# Mutating a minibinder against a DUF1987 domain-containing protein

The target is a DUF1987 domain-containing protein from Betaproteobacteria.

Target sequence: MNELNIIATNSTPMIRTDSTSGTLQLAGDSYPEHAFEFFAPLMAWVKQHLAQGDAPLRLELALLYLNTSSVRILMDILDQAEEAFQAGRDVSLTWRYDSDNERVAELAEEFREDCTFPFTIEACETR

Starting binder: SKEELRKRYEEQLKSFAKNMEDAAEEFKEMIENGAPSEELREALQLMAVDLRQFRLVAEEYLRSQ

All structures and outcomes here are model predictions, untested by experiment.

## Glu26Lys + Leu46Tyr

This variant is a predicted setback relative to the parent, the best design so far. Binder Glu26 only grazes target Arg72, while Leu46, on the binder's second helix, rests against target Thr68, Val71, Arg72 and Met75. The variant cannot be placed reliably; tyrosine may be too bulky here, or lysine may repel Arg72.

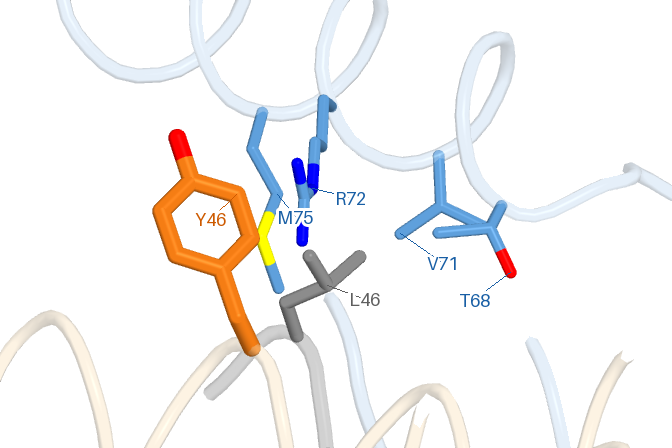
Leu46Tyr beside target Thr68, Val71, Arg72 and Met75, with the old side chain gray, the new one orange and target residues blue. Only one of the repeated predictions is pictured each time, with dashes for its possible hydrogen bonds; the description keeps to bonds found in a majority of the models.

## Gln53Met + Leu56Arg

Predicted binding falls with this pair, and the pose becomes uncertain. Binder Gln53 lies against target Tyr65 and Leu107 and hydrogen-bonds to the Leu66 backbone, a bond methionine is ill-equipped to make. Binder Leu56 touches target Arg103 and Glu106, so arginine could meet a like charge.

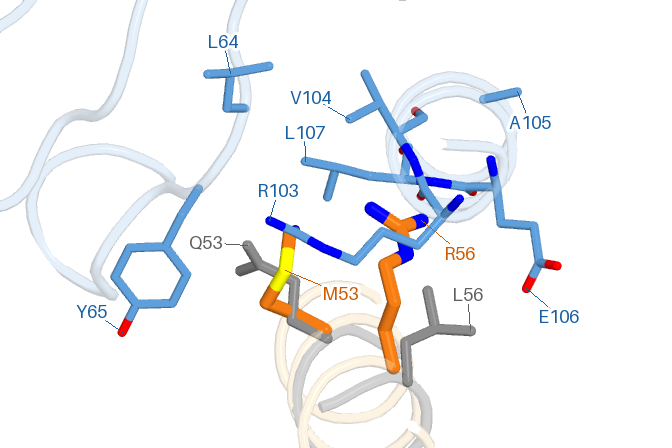
Gln53Met + Leu56Arg laid onto the parent's pose, near target Tyr65, Arg103, Glu106 and Leu107.

## Ala48Glu + Gln53Asp

Once these mutations are made, the binder is expected to grip more loosely than the parent. No dependable pose emerges. Binder Ala48 brushes target Glu110, which could repel glutamate, and aspartate lacks the amide that Gln53 offers the target's backbone.

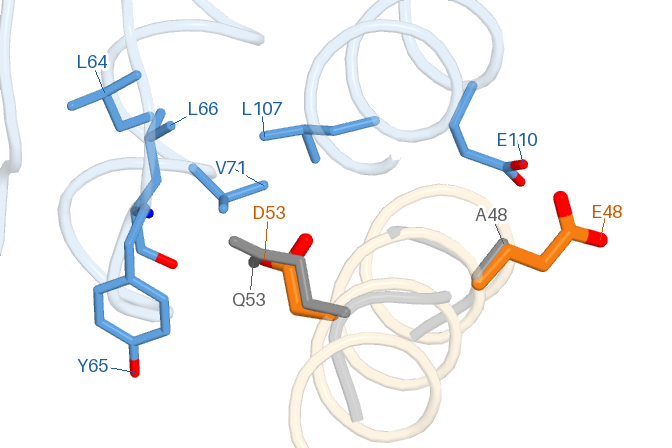
Ala48Glu + Gln53Asp laid onto the parent's pose, near target Leu66, Leu107 and Glu110.

## Gln45Lys + Gln53Asn

This variant is dropped, with weaker predicted binding and no clear placement. Binder Gln45 touches target Met75 and hydrogen-bonds to Asp114, an acid that lysine could plausibly suit. Asparagine keeps the amide at position 53 but may be too short to reach target Leu66.

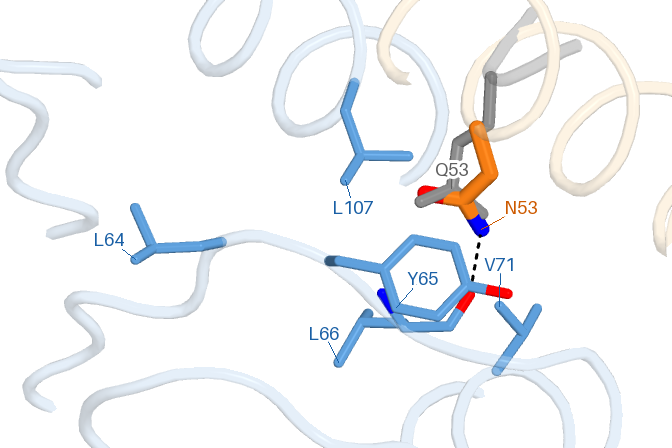
Gln53Asn near target Tyr65, Leu66 and Leu107.

## Glu42Met + Leu46Met

Judged against the parent, this pair leaves predicted binding about the same and is not kept. Binder Met42 replaces an acid near target Asp79 and gains contact with Met75. Binder Met46 keeps target Arg72 and Met75 but loses Thr68 and Val71, so gains and losses may cancel.

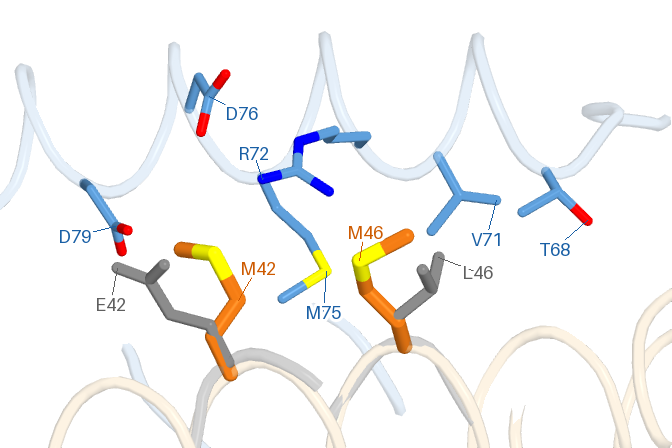
Glu42Met + Leu46Met near target Thr68, Val71, Arg72, Met75 and Asp79.

## Phe16Tyr + Asn19Tyr

The prediction here is a setback, with an unresolved pose. On the binder's first helix, Phe16 leans on target Tyr65 and Asn19 hydrogen-bonds to target Thr68. Either the added hydroxyl at 16 or the large ring at 19 could disturb that fit.

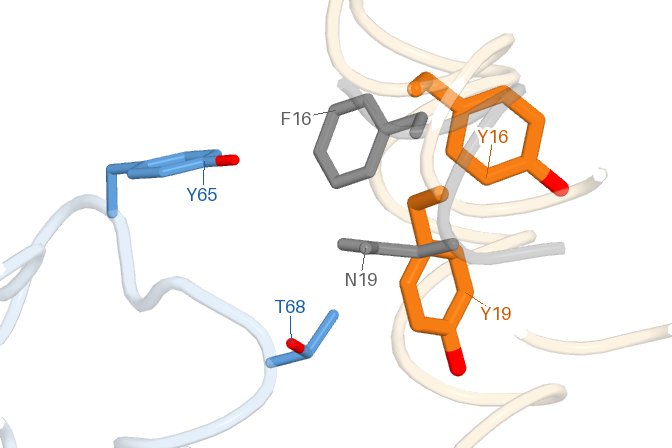
Phe16Tyr + Asn19Tyr beside target Tyr65 and Thr68.

## Asp50Glu + Gln53Asp

Modelled binding is reduced, again without a trustworthy pose. Lengthening binder Asp50 may misalign its hydrogen bond to target Thr68. Every variant replacing Gln53 has lost, which suggests its backbone bond matters, though each carries a second mutation.

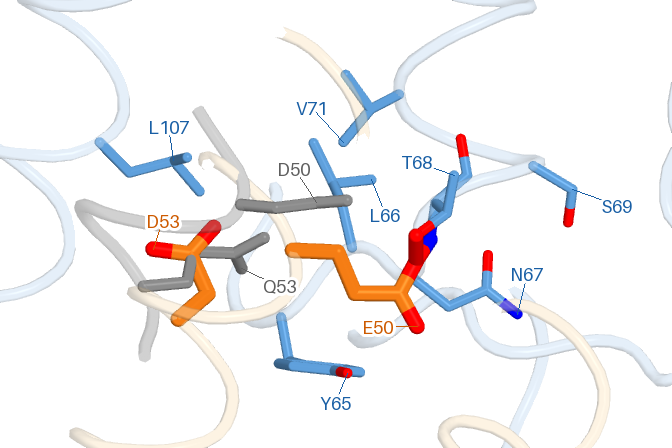
Asp50Glu + Gln53Asp near target Leu66, Thr68 and Leu107.

## Gln12Leu + Val57Ala

With these mutations the binder is predicted to hold more tightly, and it becomes the parent. Binder Gln12 only skims target Tyr65 and Val57 has no stable contact, whereas Leu12 and Ala57 both settle against that ring, as does binder Tyr9. A snug nonpolar surround for Tyr65 may outweigh the lost hydrogen bond from binder Gln45 to target Asp114.

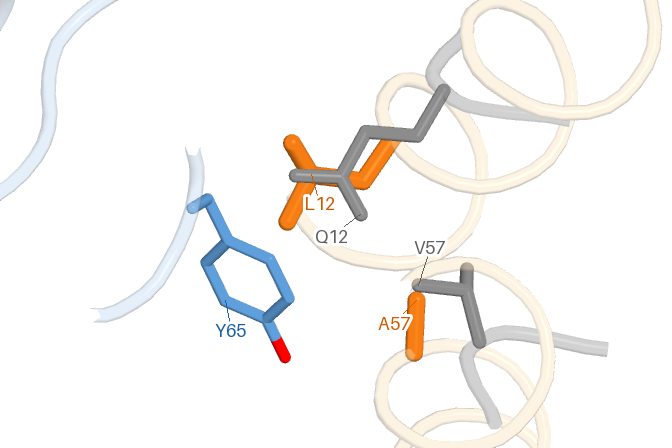
Gln12Leu + Val57Ala around target Tyr65.

## Arg52Asn + Leu56Thr

This variant is set aside: predicted binding is worse and its placement doubtful. In the parent, binder Arg52 lies along target Glu106, Leu107 and Glu110, forming salt bridges with the acids, and Leu56 meets target Leu64, Tyr65 and Val104. Shorter polar side chains probably cover these surfaces poorly.

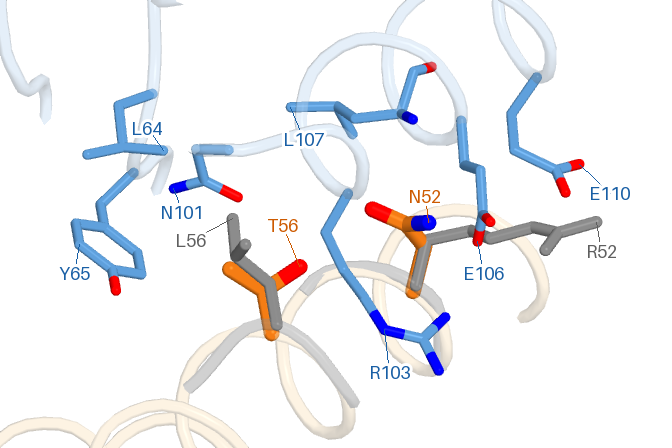
Arg52Asn + Leu56Thr near target Leu64, Tyr65, Glu106, Leu107 and Glu110.

## Arg55Tyr + Glu59Tyr

Compared with the parent, this pair brings essentially no change in predicted binding, and the parent stays. Binder Tyr55 removes a like charge near target Arg103 but hardly reaches it. Tyr59 keeps contact with Arg103 while giving up the salt bridge, perhaps an even trade.

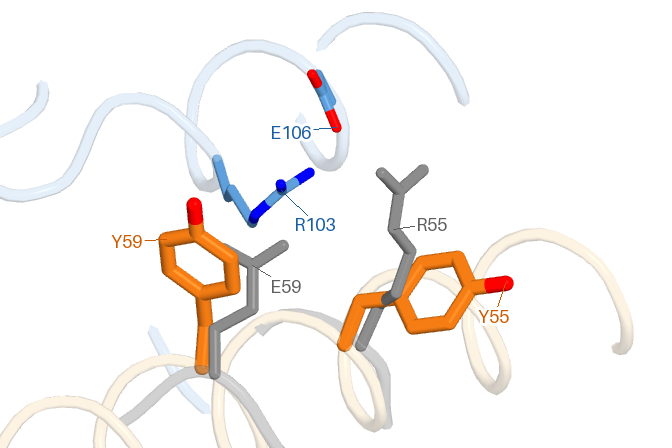
Arg55Tyr + Glu59Tyr beside target Arg103 and Glu106.

## Phe16Val + Leu56Tyr

The forecast is a large setback, with no credible pose. Both original binder residues touch target Tyr65. Valine may leave a gap at 16, while tyrosine may crowd the space Leu56 fills among target Leu64, Tyr65 and Val104.

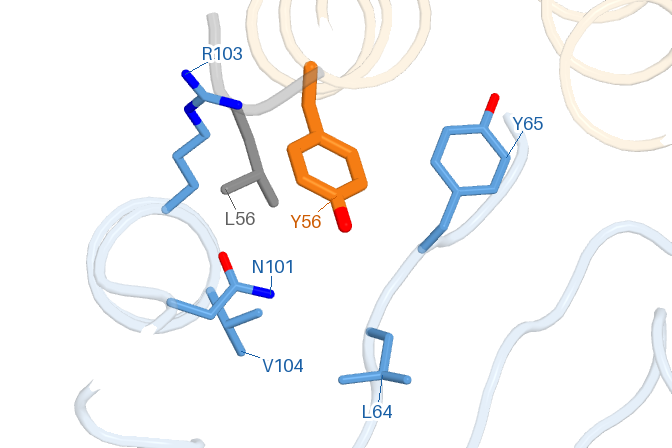
Leu56Tyr among target Leu64, Tyr65, Asn101, Arg103 and Val104.

## Tyr9Phe + Ala57Ser

Predicted binding drops sharply, and the binder's placement is uncertain. Binder Tyr9 and Ala57 both contact target Tyr65. Position 9 may need a polar group, or 57 may not tolerate one, but the contacts do not explain so large a loss.

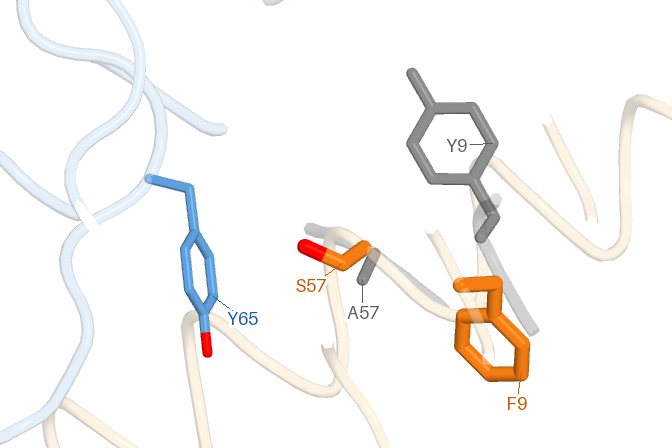
Tyr9Phe + Ala57Ser beside target Tyr65.

## Gln45Lys + Glu59Ser

This binder is expected to grip more firmly and becomes the parent. Binder Lys45 keeps Gln45's contact with target Met75, adding salt bridges to Glu110, Glu113 and Asp114 and a hydrogen bond to the Glu110 backbone. Binder Ser59 trades a salt bridge with target Arg103 for a hydrogen bond. Lysine's fit to the acidic patch hints that Gln53Asn caused the earlier loss, although the parent differed.

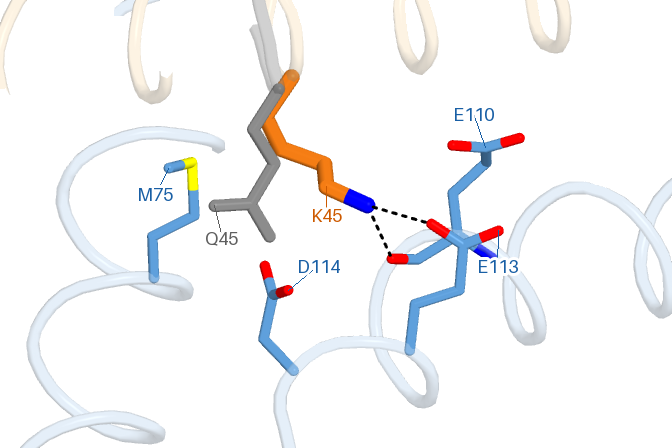
Gln45Lys near target Met75, Glu110, Glu113 and Asp114.

## Val49Ile + Arg52Ile

This variant is a keeper, predicted to bind better. Binder Ile49 retains target Val71 and Phe111 and also reaches Glu110. Binder Ile52 gives up arginine's salt bridges but still covers target Glu106, Leu107 and Glu110. Alongside the loss with Asn52, this suggests that nonpolar bulk matters more here than charge.

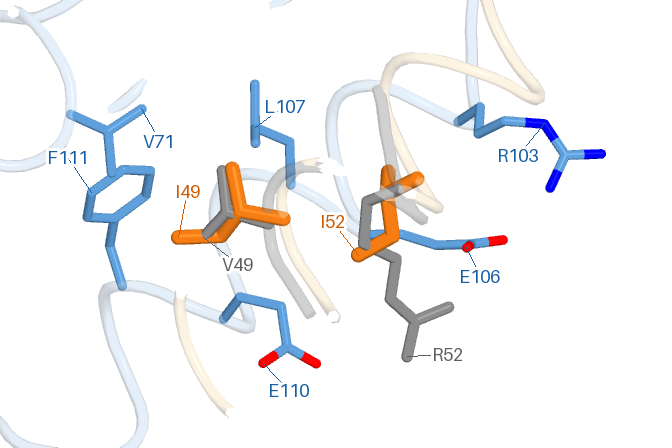
Val49Ile + Arg52Ile against target Val71, Glu106, Leu107, Glu110 and Phe111.

## Leu12Ile + Glu42Asp

Relative to the parent, this pair greatly diminishes predicted binding. Binder Ile12 touches target Tyr31 and Tyr65 as leucine does, but binder Phe16 loses Tyr65. Glu42, which in this parent pairs with target Arg72 and touches Met75, becomes an aspartate with no lasting contact. Branching and reach may both matter, even between similar residues.

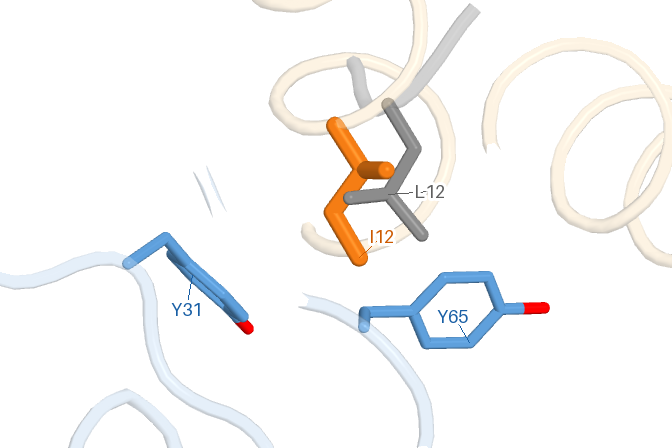
Leu12Ile beside target Tyr31 and Tyr65.

## Tyr9His + Ala48Arg

The prediction is an improvement, and both mutations carry forward. Binder His9 preserves the contact with target Tyr65. Where Ala48 scarcely reaches target Glu110, Arg48 lies against it and forms salt bridges with Glu110 and Glu113. This charge match may offset binder Leu46 losing target Val71 and Arg72.

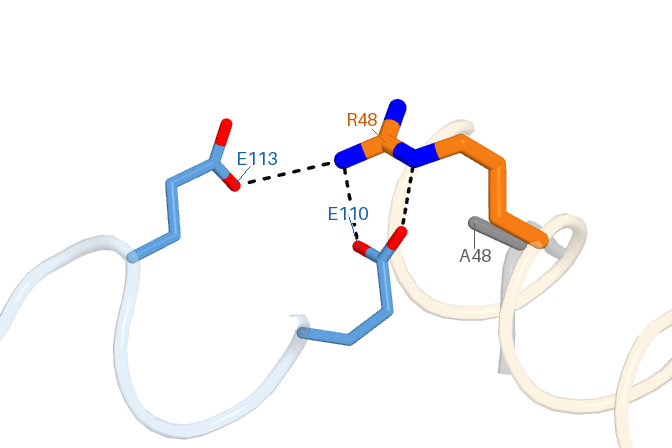
Ala48Arg beside target Glu110 and Glu113.

## Ser59Glu + Glu60Asn

Modelled binding improves, making this the new parent. Binder Ser59 no longer holds a steady contact, and glutamate restores the salt bridge to target Arg103. Binder Glu60 only brushes target Tyr65 and Asn101, whereas Asn60, whose amide can both donate and accept, hydrogen-bonds to each. Binder His9 also gains a hydrogen bond to Tyr65.

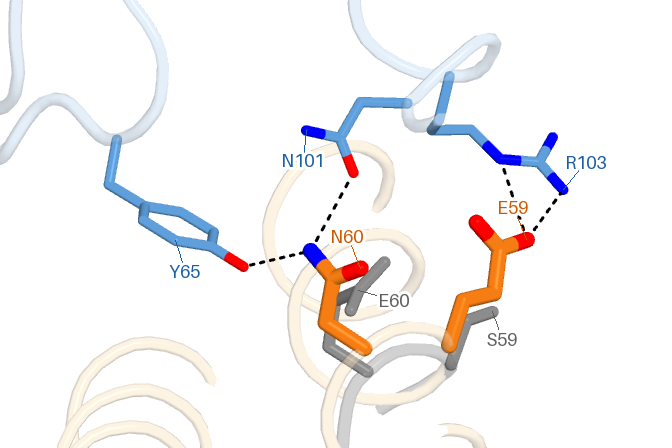
Ser59Glu + Glu60Asn near target Tyr65, Asn101 and Arg103.

## The final design

The last variant is the overall best, with a confidently modelled interface and far better predicted binding than the start. It carries Tyr9His + Gln12Leu + Gln45Lys + Ala48Arg + Val49Ile + Arg52Ile + Val57Ala + Glu60Asn, with position 59 back at glutamate.

Final binder: SKEELRKRHEELLKSFAKNMEDAAEEFKEMIENGAPSEELREALKLMRIDLIQFRLAAENYLRSQ

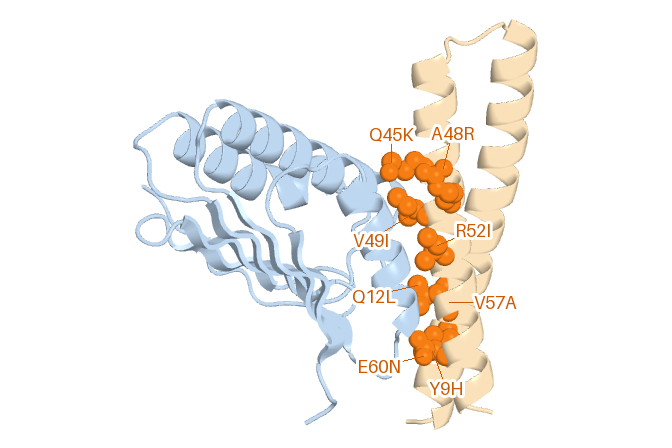
The final complex, with the target pale blue, the binder pale orange and side chains that differ from the start as orange spheres.

## What this target wants

Because mutations come in pairs, individual preferences are inferences. The predictions favor enclosing target Tyr65 with binder Leu12, Phe16, Leu56 and a small Ala57, edged by hydrogen bonds from His9 and Asn60. They favor isoleucines at binder 49 and 52 over the target surface around Leu107, and glutamine at 53 to reach the target's Leu66 backbone.

Around that core, they favor positive side chains at binder 45 and 48, facing target Glu110 and Glu113. Glutamates at binder 42 and 59 pair with target Arg72 and Arg103, though 59 appears tolerant.

The predictions disfavor replacing binder Phe16, Gln53 or Leu56, adding an acid at 48, or putting a short polar residue at 52. Even conservative swaps at binder 9, 12, 42 and 57 call for caution, since they appear in variants with large predicted losses.